Shaping a minibinder against a NIPSNAP family protein

The starting design is a 94-residue minibinder that lies along a strand of its target, a NIPSNAP family protein from Pseudomonadota, and reaches the helices nearby. All structures and outcomes here are predictions, with no measured affinities behind them.

Target sequence: MILEERTYTLSTKFTLADYLEPYERIGLPVQRRILGNLVGGFTVEVGQLHSLVHLWGYDSFEERQRRRQELARAPEWVACLDIIRPMIATMENRLLVPTAYSPPLSPSGRA

Starting binder sequence: GPDDLLDLDALTLTVDGVEYPIVMSYYKKPSEDTFALIFHVVKDGGVVGVLSADVDVERDELTIESEPLSDDISEDVLDELADRVAAAIREAAR

A model of the two together, with the target as the first chain:
Amino acid sequence: MILEERTYTLSTKFTLADYLEPYERIGLPVQRRILGNLVGGFTVEVGQLHSLVHLWGYDSFEERQRRRQELARAPEWVACLDIIRPMIATMENRLLVPTAYSPPLSPSGRA
Amino acid sequence: GPDDLLDLDALTLTVDGVEYPIVMSYYKKPSEDTFALIFHVVKDGGVVGVLSADVDVERDELTIESEPLSDDISEDVLDELADRVAAAIREAAR
Repeated sequence: MILEERTYTLSTKFTLADYLEPYERIGLPVQRRILGNLVGGFTVEVGQLHSLVHLWGYDSFEERQRRRQELARAPEWVACLDIIRPMIATMENRLLVPTAYSPPLSPSGRA
Repeated sequence: GPDDLLDLDALTLTVDGVEYPIVMSYYKKPSEDTFALIFHVVKDGGVVGVLSADVDVERDELTIESEPLSDDISEDVLDELADRVAAAIREAAR
């Protein structure tokens, strides 16, 4: 079980809304289908300003690789990337392993 | 094109029958034609090495450096992985 924390900081030429509109319309549906476990999505209010954070859960590093390789070939995702990729100035990625005290990595927490 | 470098975050390379997931941990575009990338090399669910690349598309320059993080990867294997990641960077940047 791993959690992928992806942080994108946008170029100052673009707003968070400029990113989120096409992402939510085009990219998010195909990402949900192919990656399978969106744990959370956030904008940063304090800290790395002008940034977005997505949390994705996987059973293993190998599953993460397989699902993201499949995503990279998806036409809807390629189309979304052509729109959003120019907006991204920095990406930081952490693959996290839960500690024993971590709550379950469920999107609902009450499921 | 050069912005496609962001897409190199899920390579898996095989050397001598062993699979090495390659995970991008960092991407930065300091200018229109320059990029900095960091990859972590994974074996059996643990990070065994780090690859750090600097790309200048305008000058057709690419440097890549490797650092082993455990004894579970030989220098020769890590060097081969670095060369293959560099080739993937050049291909994606076209």

The binder's second strand pairs with the target, backbone to backbone, through S25, Y27 and K29. In its first helix, L6 rests against target R85, I88 and M91, while D4 and D7 form salt bridges with target R85. Binder D9, in the following loop, pairs with target R6, R64 and R68.

1. Y26L, in the second strand, leaves the prediction about level. Tyrosine lies against target E92, whereas leucine only grazes T90, M91 and E92, so the ring's contact seems dispensable. The starting design remains the running best.

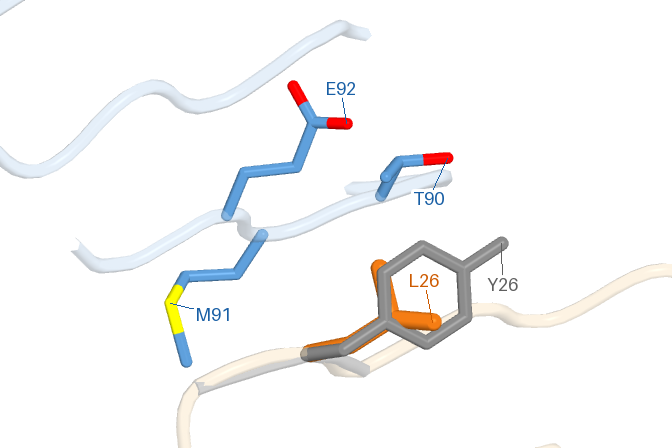
Y26L beside target T90, M91 and E92, with the old side chain gray, the new one orange and target residues blue. Dashes in these pictures mark polar contacts in a single prediction; the discussion ignores those that don't recur across predictions.

2. D9S, A10S and Y27H together rank lower. S9 gives up the arginine salt bridges, and S10 hydrogen-bonds to target R64 and Q65 in place of alanine's contacts with R68 and Q69. H27 keeps the strand pairing but no longer rests on target T90. Lost charge or lost packing could be responsible, and this design cannot separate them.

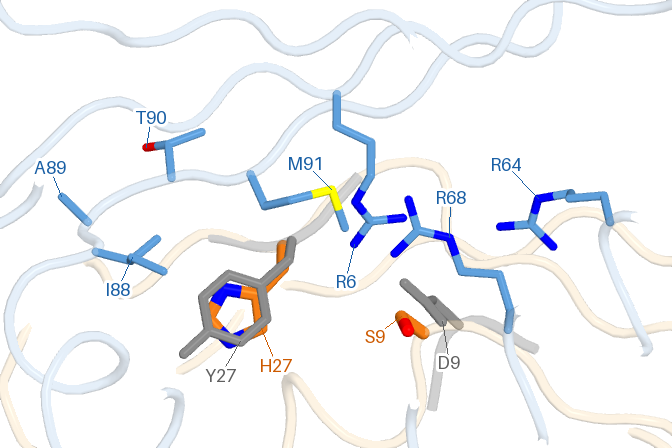
Y27H and D9S, with target R6, R64, R68, T90 and M91.

3. L6V makes no appreciable difference to the ranking. The shorter helix side chain still meets target R85 and I88 but falls short of M91. New contacts elsewhere, including binder P21 and V23 against target F61, may compensate.

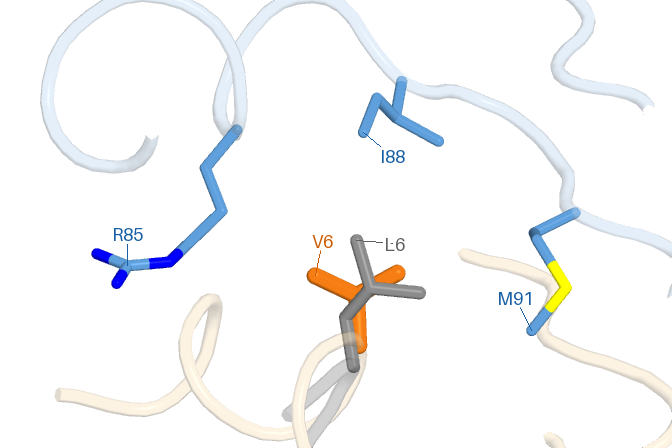
L6V near target R85, I88 and M91.

4. D9A, A10T and S25A come out about even with the running best. A9 loses the salt bridges, T10 still leans on target R68, and A25 keeps its backbone hydrogen bond to target N93, which needs no hydroxyl. Losing D9's charge thus seems an incomplete explanation for design 2, although a new salt bridge from binder E32 to target K13 may mask a cost here.

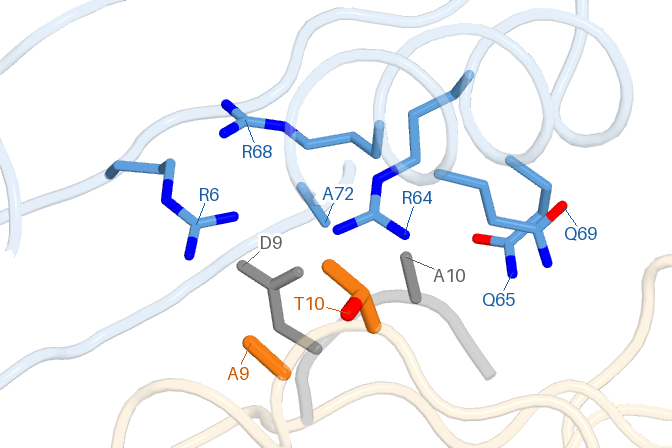
D9A and A10T, with target R6, R64, Q65, R68 and Q69.

5. P21L comes out ahead in the prediction. Proline, in the second strand, contacts only target Q65, while leucine also reaches F61 and E62 on the same helix. The gain probably comes from laying a larger nonpolar side chain against an aromatic ring and the carbon stems of its polar neighbors. This design becomes the running best, and L21 is carried forward.

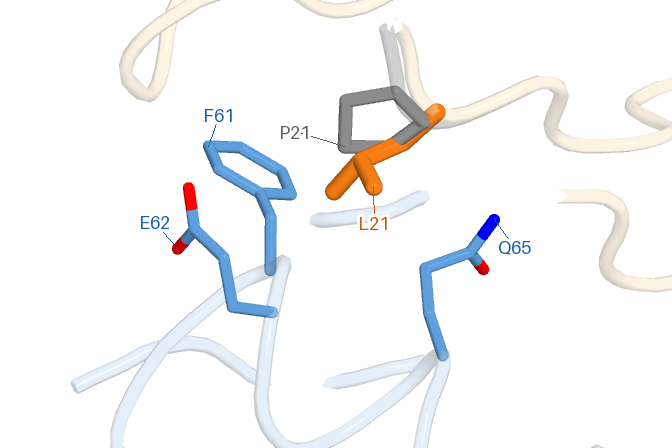
P21L beside target F61, E62 and Q65.

6. With V18T, the modelled interaction is essentially unchanged. Neither residue makes lasting contact with the target from this part of the second strand, so the added hydroxyl has no evident partner there.

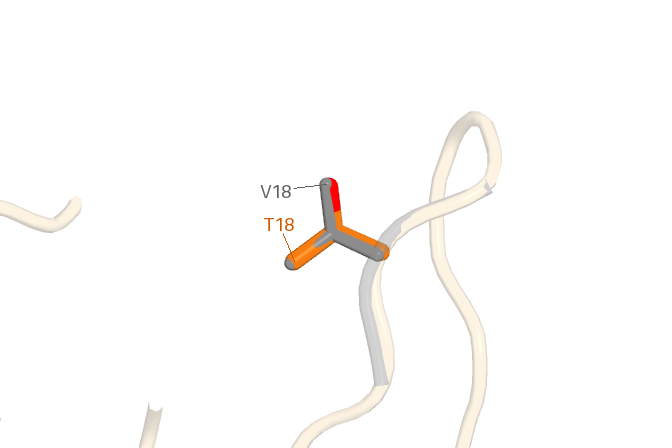
V18T, with no target residue close enough to draw.

7. V23I ranks alongside the running best. Isoleucine preserves this second-strand position's contact with target L95 and adds one with Q65. The extra carbon appears to fit without bringing a benefit, and valine stays.

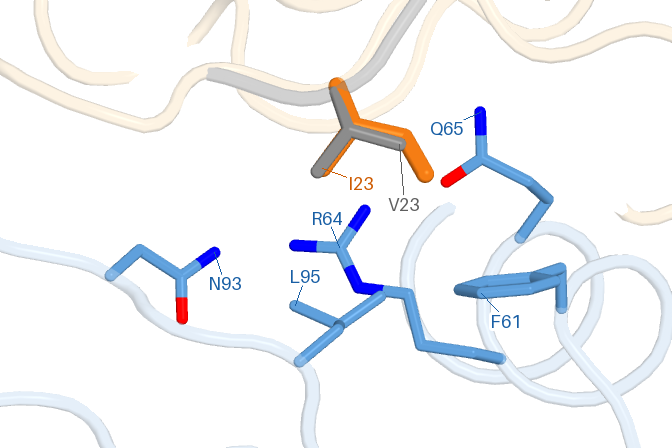
V23I among target F61, R64, Q65, N93 and L95.

8. M24N, Y26V and G45V are disfavored by the calculation. N24 retains methionine's contacts with target M91 and N93, V26 loses target E92, and loop residue 45 remains at the fringe of the interface. A polar amide may suit target M91 poorly, or valine may strain a loop that glycine accommodates, but no edit is isolated.

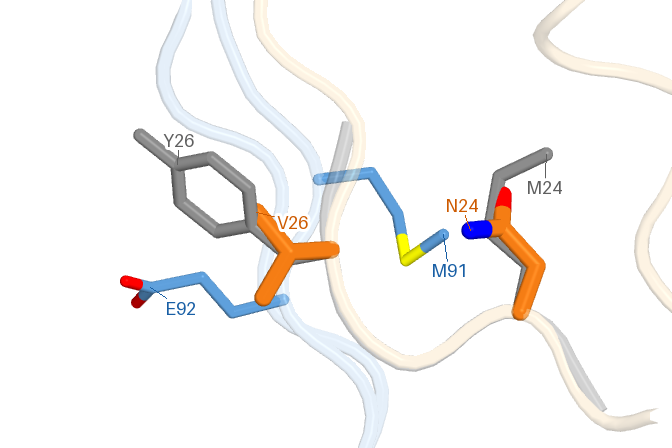
M24N and Y26V near target M91 and E92.

9. A10V, V23S and Y27I produce a large predicted loss. V10 lies against target Q65, R68 and Q69 but lacks the backbone hydrogen bond to Q69. S23 trades nonpolar contact with target L95 for a hydrogen bond to R64, and I27 stays paired with target M91 but leaves T90. Binder L6 also loses target M91. Thinner packing along the target strand is a plausible cause, though each edit's share is unknown.

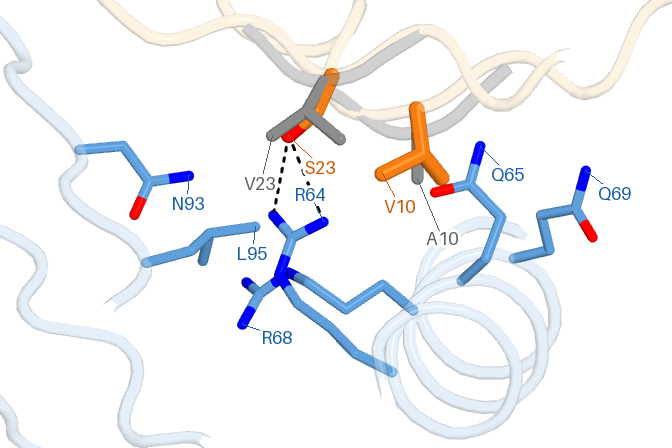
A10V and V23S, with target R64, Q65, R68, Q69 and L95.

10. S74T has little effect on the prediction. This loop position has no persistent contact with the target as either serine or threonine.

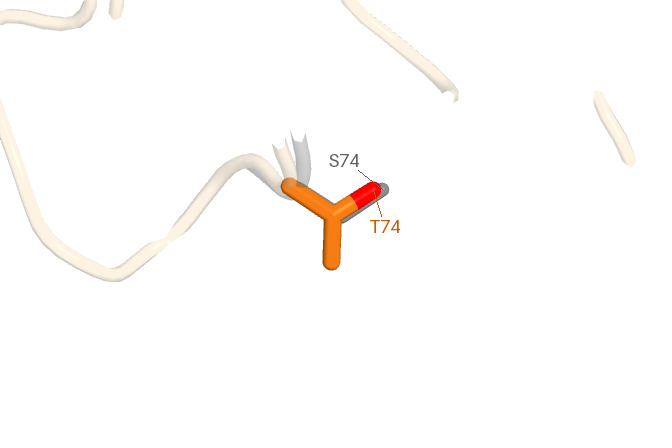
S74T, with no target residue within drawing distance.

11. L11Q is neither favored nor disfavored. This first-strand residue hydrogen-bonds to target Q65 through its backbone, and glutamine does so just as leucine does, which likely explains the tolerance.

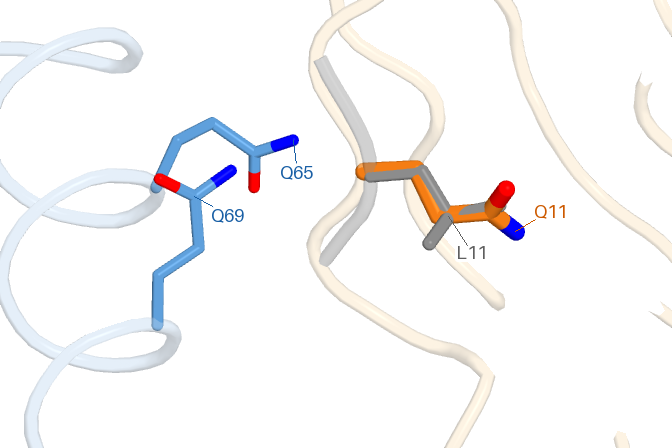
L11Q beside target Q65 and Q69.

12. With L11F, Y26R and G45V, the modelled interaction gets weaker. F11 keeps the backbone bond to target Q65, R26 gains a salt bridge with target E92, and V45 only brushes target F61. However, binder A10 and T12 lose their hydrogen bonds to target Q69, and binder Y27 comes off target T90. These losses may outweigh the new charge pair. G45V, shared with design 8, is also suspect but is never tested alone.

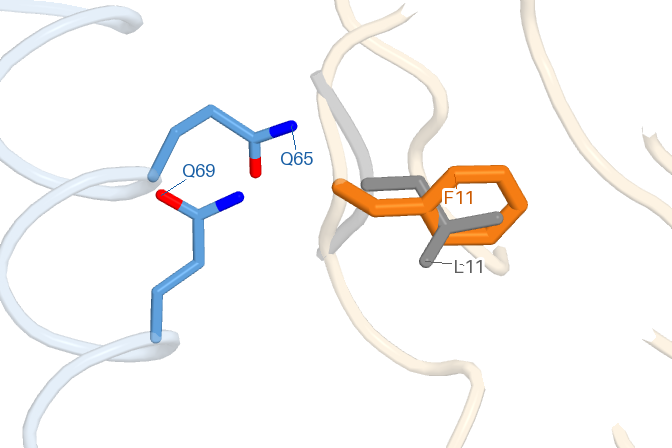
L11F beside target Q65 and Q69.

13. V23Y comes out behind in the prediction. Tyrosine meets target L95 as valine does, so the contacts do not explain the result. Since isoleucine is tolerated, the site may prefer a compact, branched aliphatic side chain to a bulky ring.

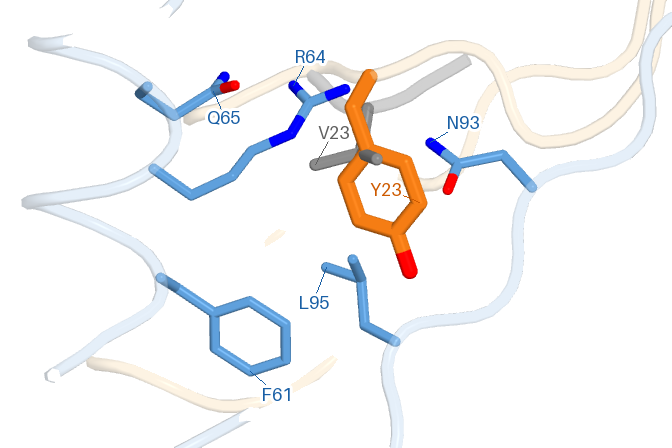
V23Y among target F61, R64, Q65, N93 and L95.

14. S66V leaves the ranking much as it is. Neither side chain engages the target steadily from the binder's fifth strand, and the running best still carries only P21L.

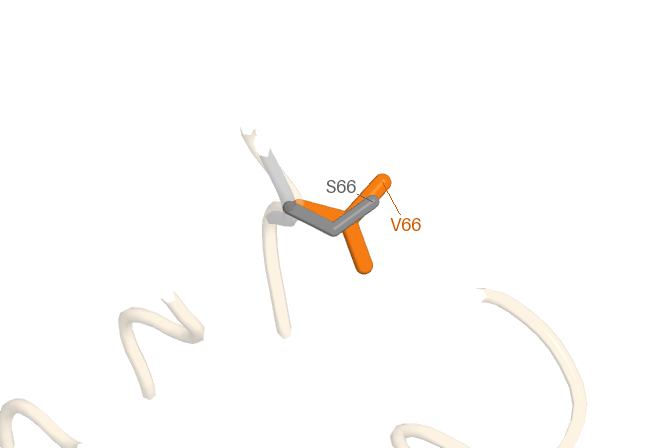
S66V, with no target residue near enough to show.

15. D4E, L6F and P30E bring a predicted gain. F6 keeps leucine's contacts with target R85, I88 and M91 and extends to Y8 and L81, while binder Y27 gains contact with target I88. Binder E4 lacks aspartate's salt bridge to target R85, and position 30 has no stable target contact before or after. An aromatic ring covering more of a largely nonpolar patch is the likeliest explanation, although L6F is not tested alone. All three edits pass into the new running best.

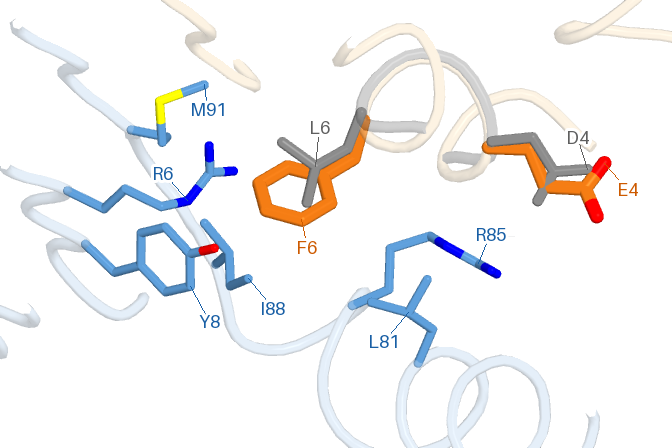
L6F and D4E, with target Y8, L81, R85, I88 and M91.

16. E4Q, L21R and K29F rank far lower. Q4, like the glutamate it replaces, only skims target R85, and F29 preserves the backbone bond to target A89. R21 forms a salt bridge with target E62 but abandons F61. Read alongside design 5, this suggests that covering F61 matters more than pairing charges, though the other edits may contribute.

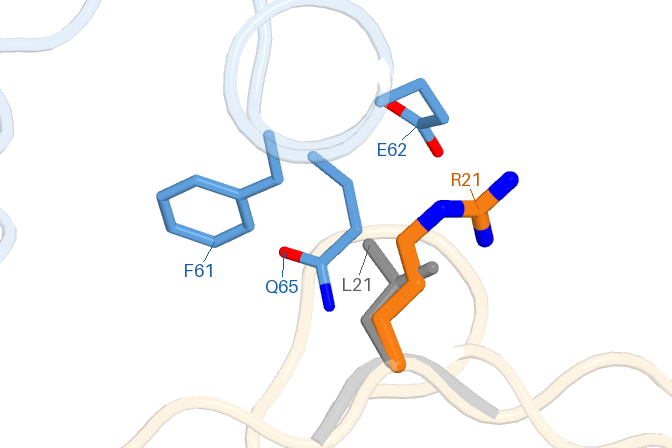
L21R beside target F61, E62 and Q65.

17. D7Y gives a predicted loss. Tyrosine settles against target L81, but the helix forfeits its salt bridge to target R85, and binder Y27 loses target I88. A new backbone hydrogen bond between binder D3 and target R85 apparently does not make up the difference, and aspartate is retained.

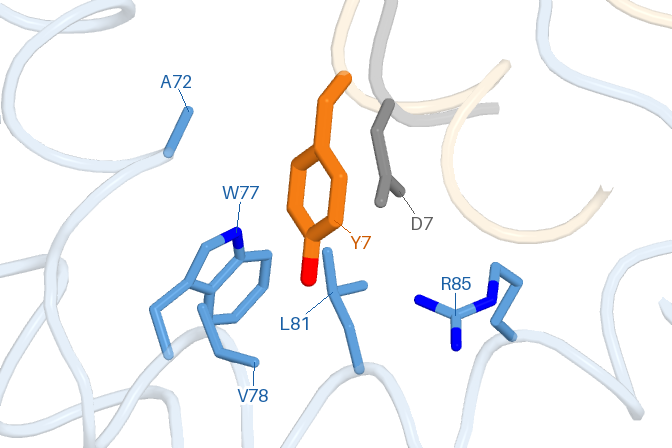
D7Y near target W77, V78, L81 and R85.

The best design overall is design 15, which carries D4E, L6F, P21L and P30E. It ranks far higher than the start, and its interface is predicted with confidence.

Final binder sequence: GPDELFDLDALTLTVDGVEYLIVMSYYKKESEDTFALIFHVVKDGGVVGVLSADVDVERDELTIESEPLSDDISEDVLDELADRVAAAIREAAR

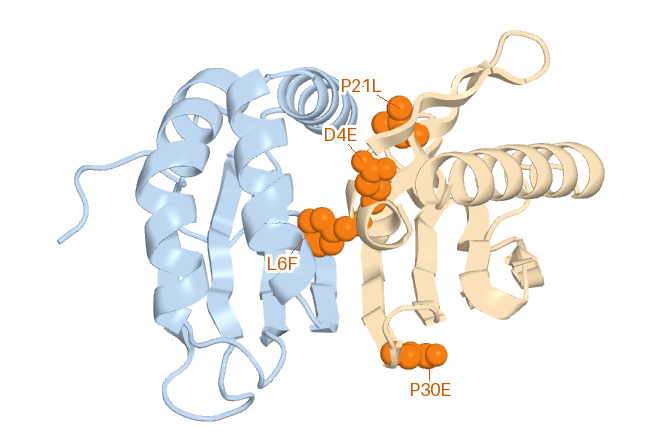
The final complex, with the target pale blue, the binder pale orange and the side chains from D4E, L6F, P21L and P30E as orange spheres.

For this target, the predictions favor a paired strand with nonpolar packing around it. Binder S25, Y27 and K29 supply backbone bonds to target N93, M91 and A89. Leucine at binder position 21, against target F61, has the clearest support. Position 23 suits valine or isoleucine against target L95, and position 7 suits aspartate opposite target R85. Combined edits suggest, less firmly, phenylalanine at position 6 for the patch around target Y8, L81 and I88, and tyrosine at position 27 over target T90 and M91.

The predictions tolerate glutamine at binder position 11, leucine at 26 and the small changes tried at 18, 66 and 74. They disfavor tyrosine at 7 or 23, as well as the combinations that put arginine at 21, serine at 23 or valine at 45. The recurring warning is against giving up established packing for a new salt bridge or hydrogen bond.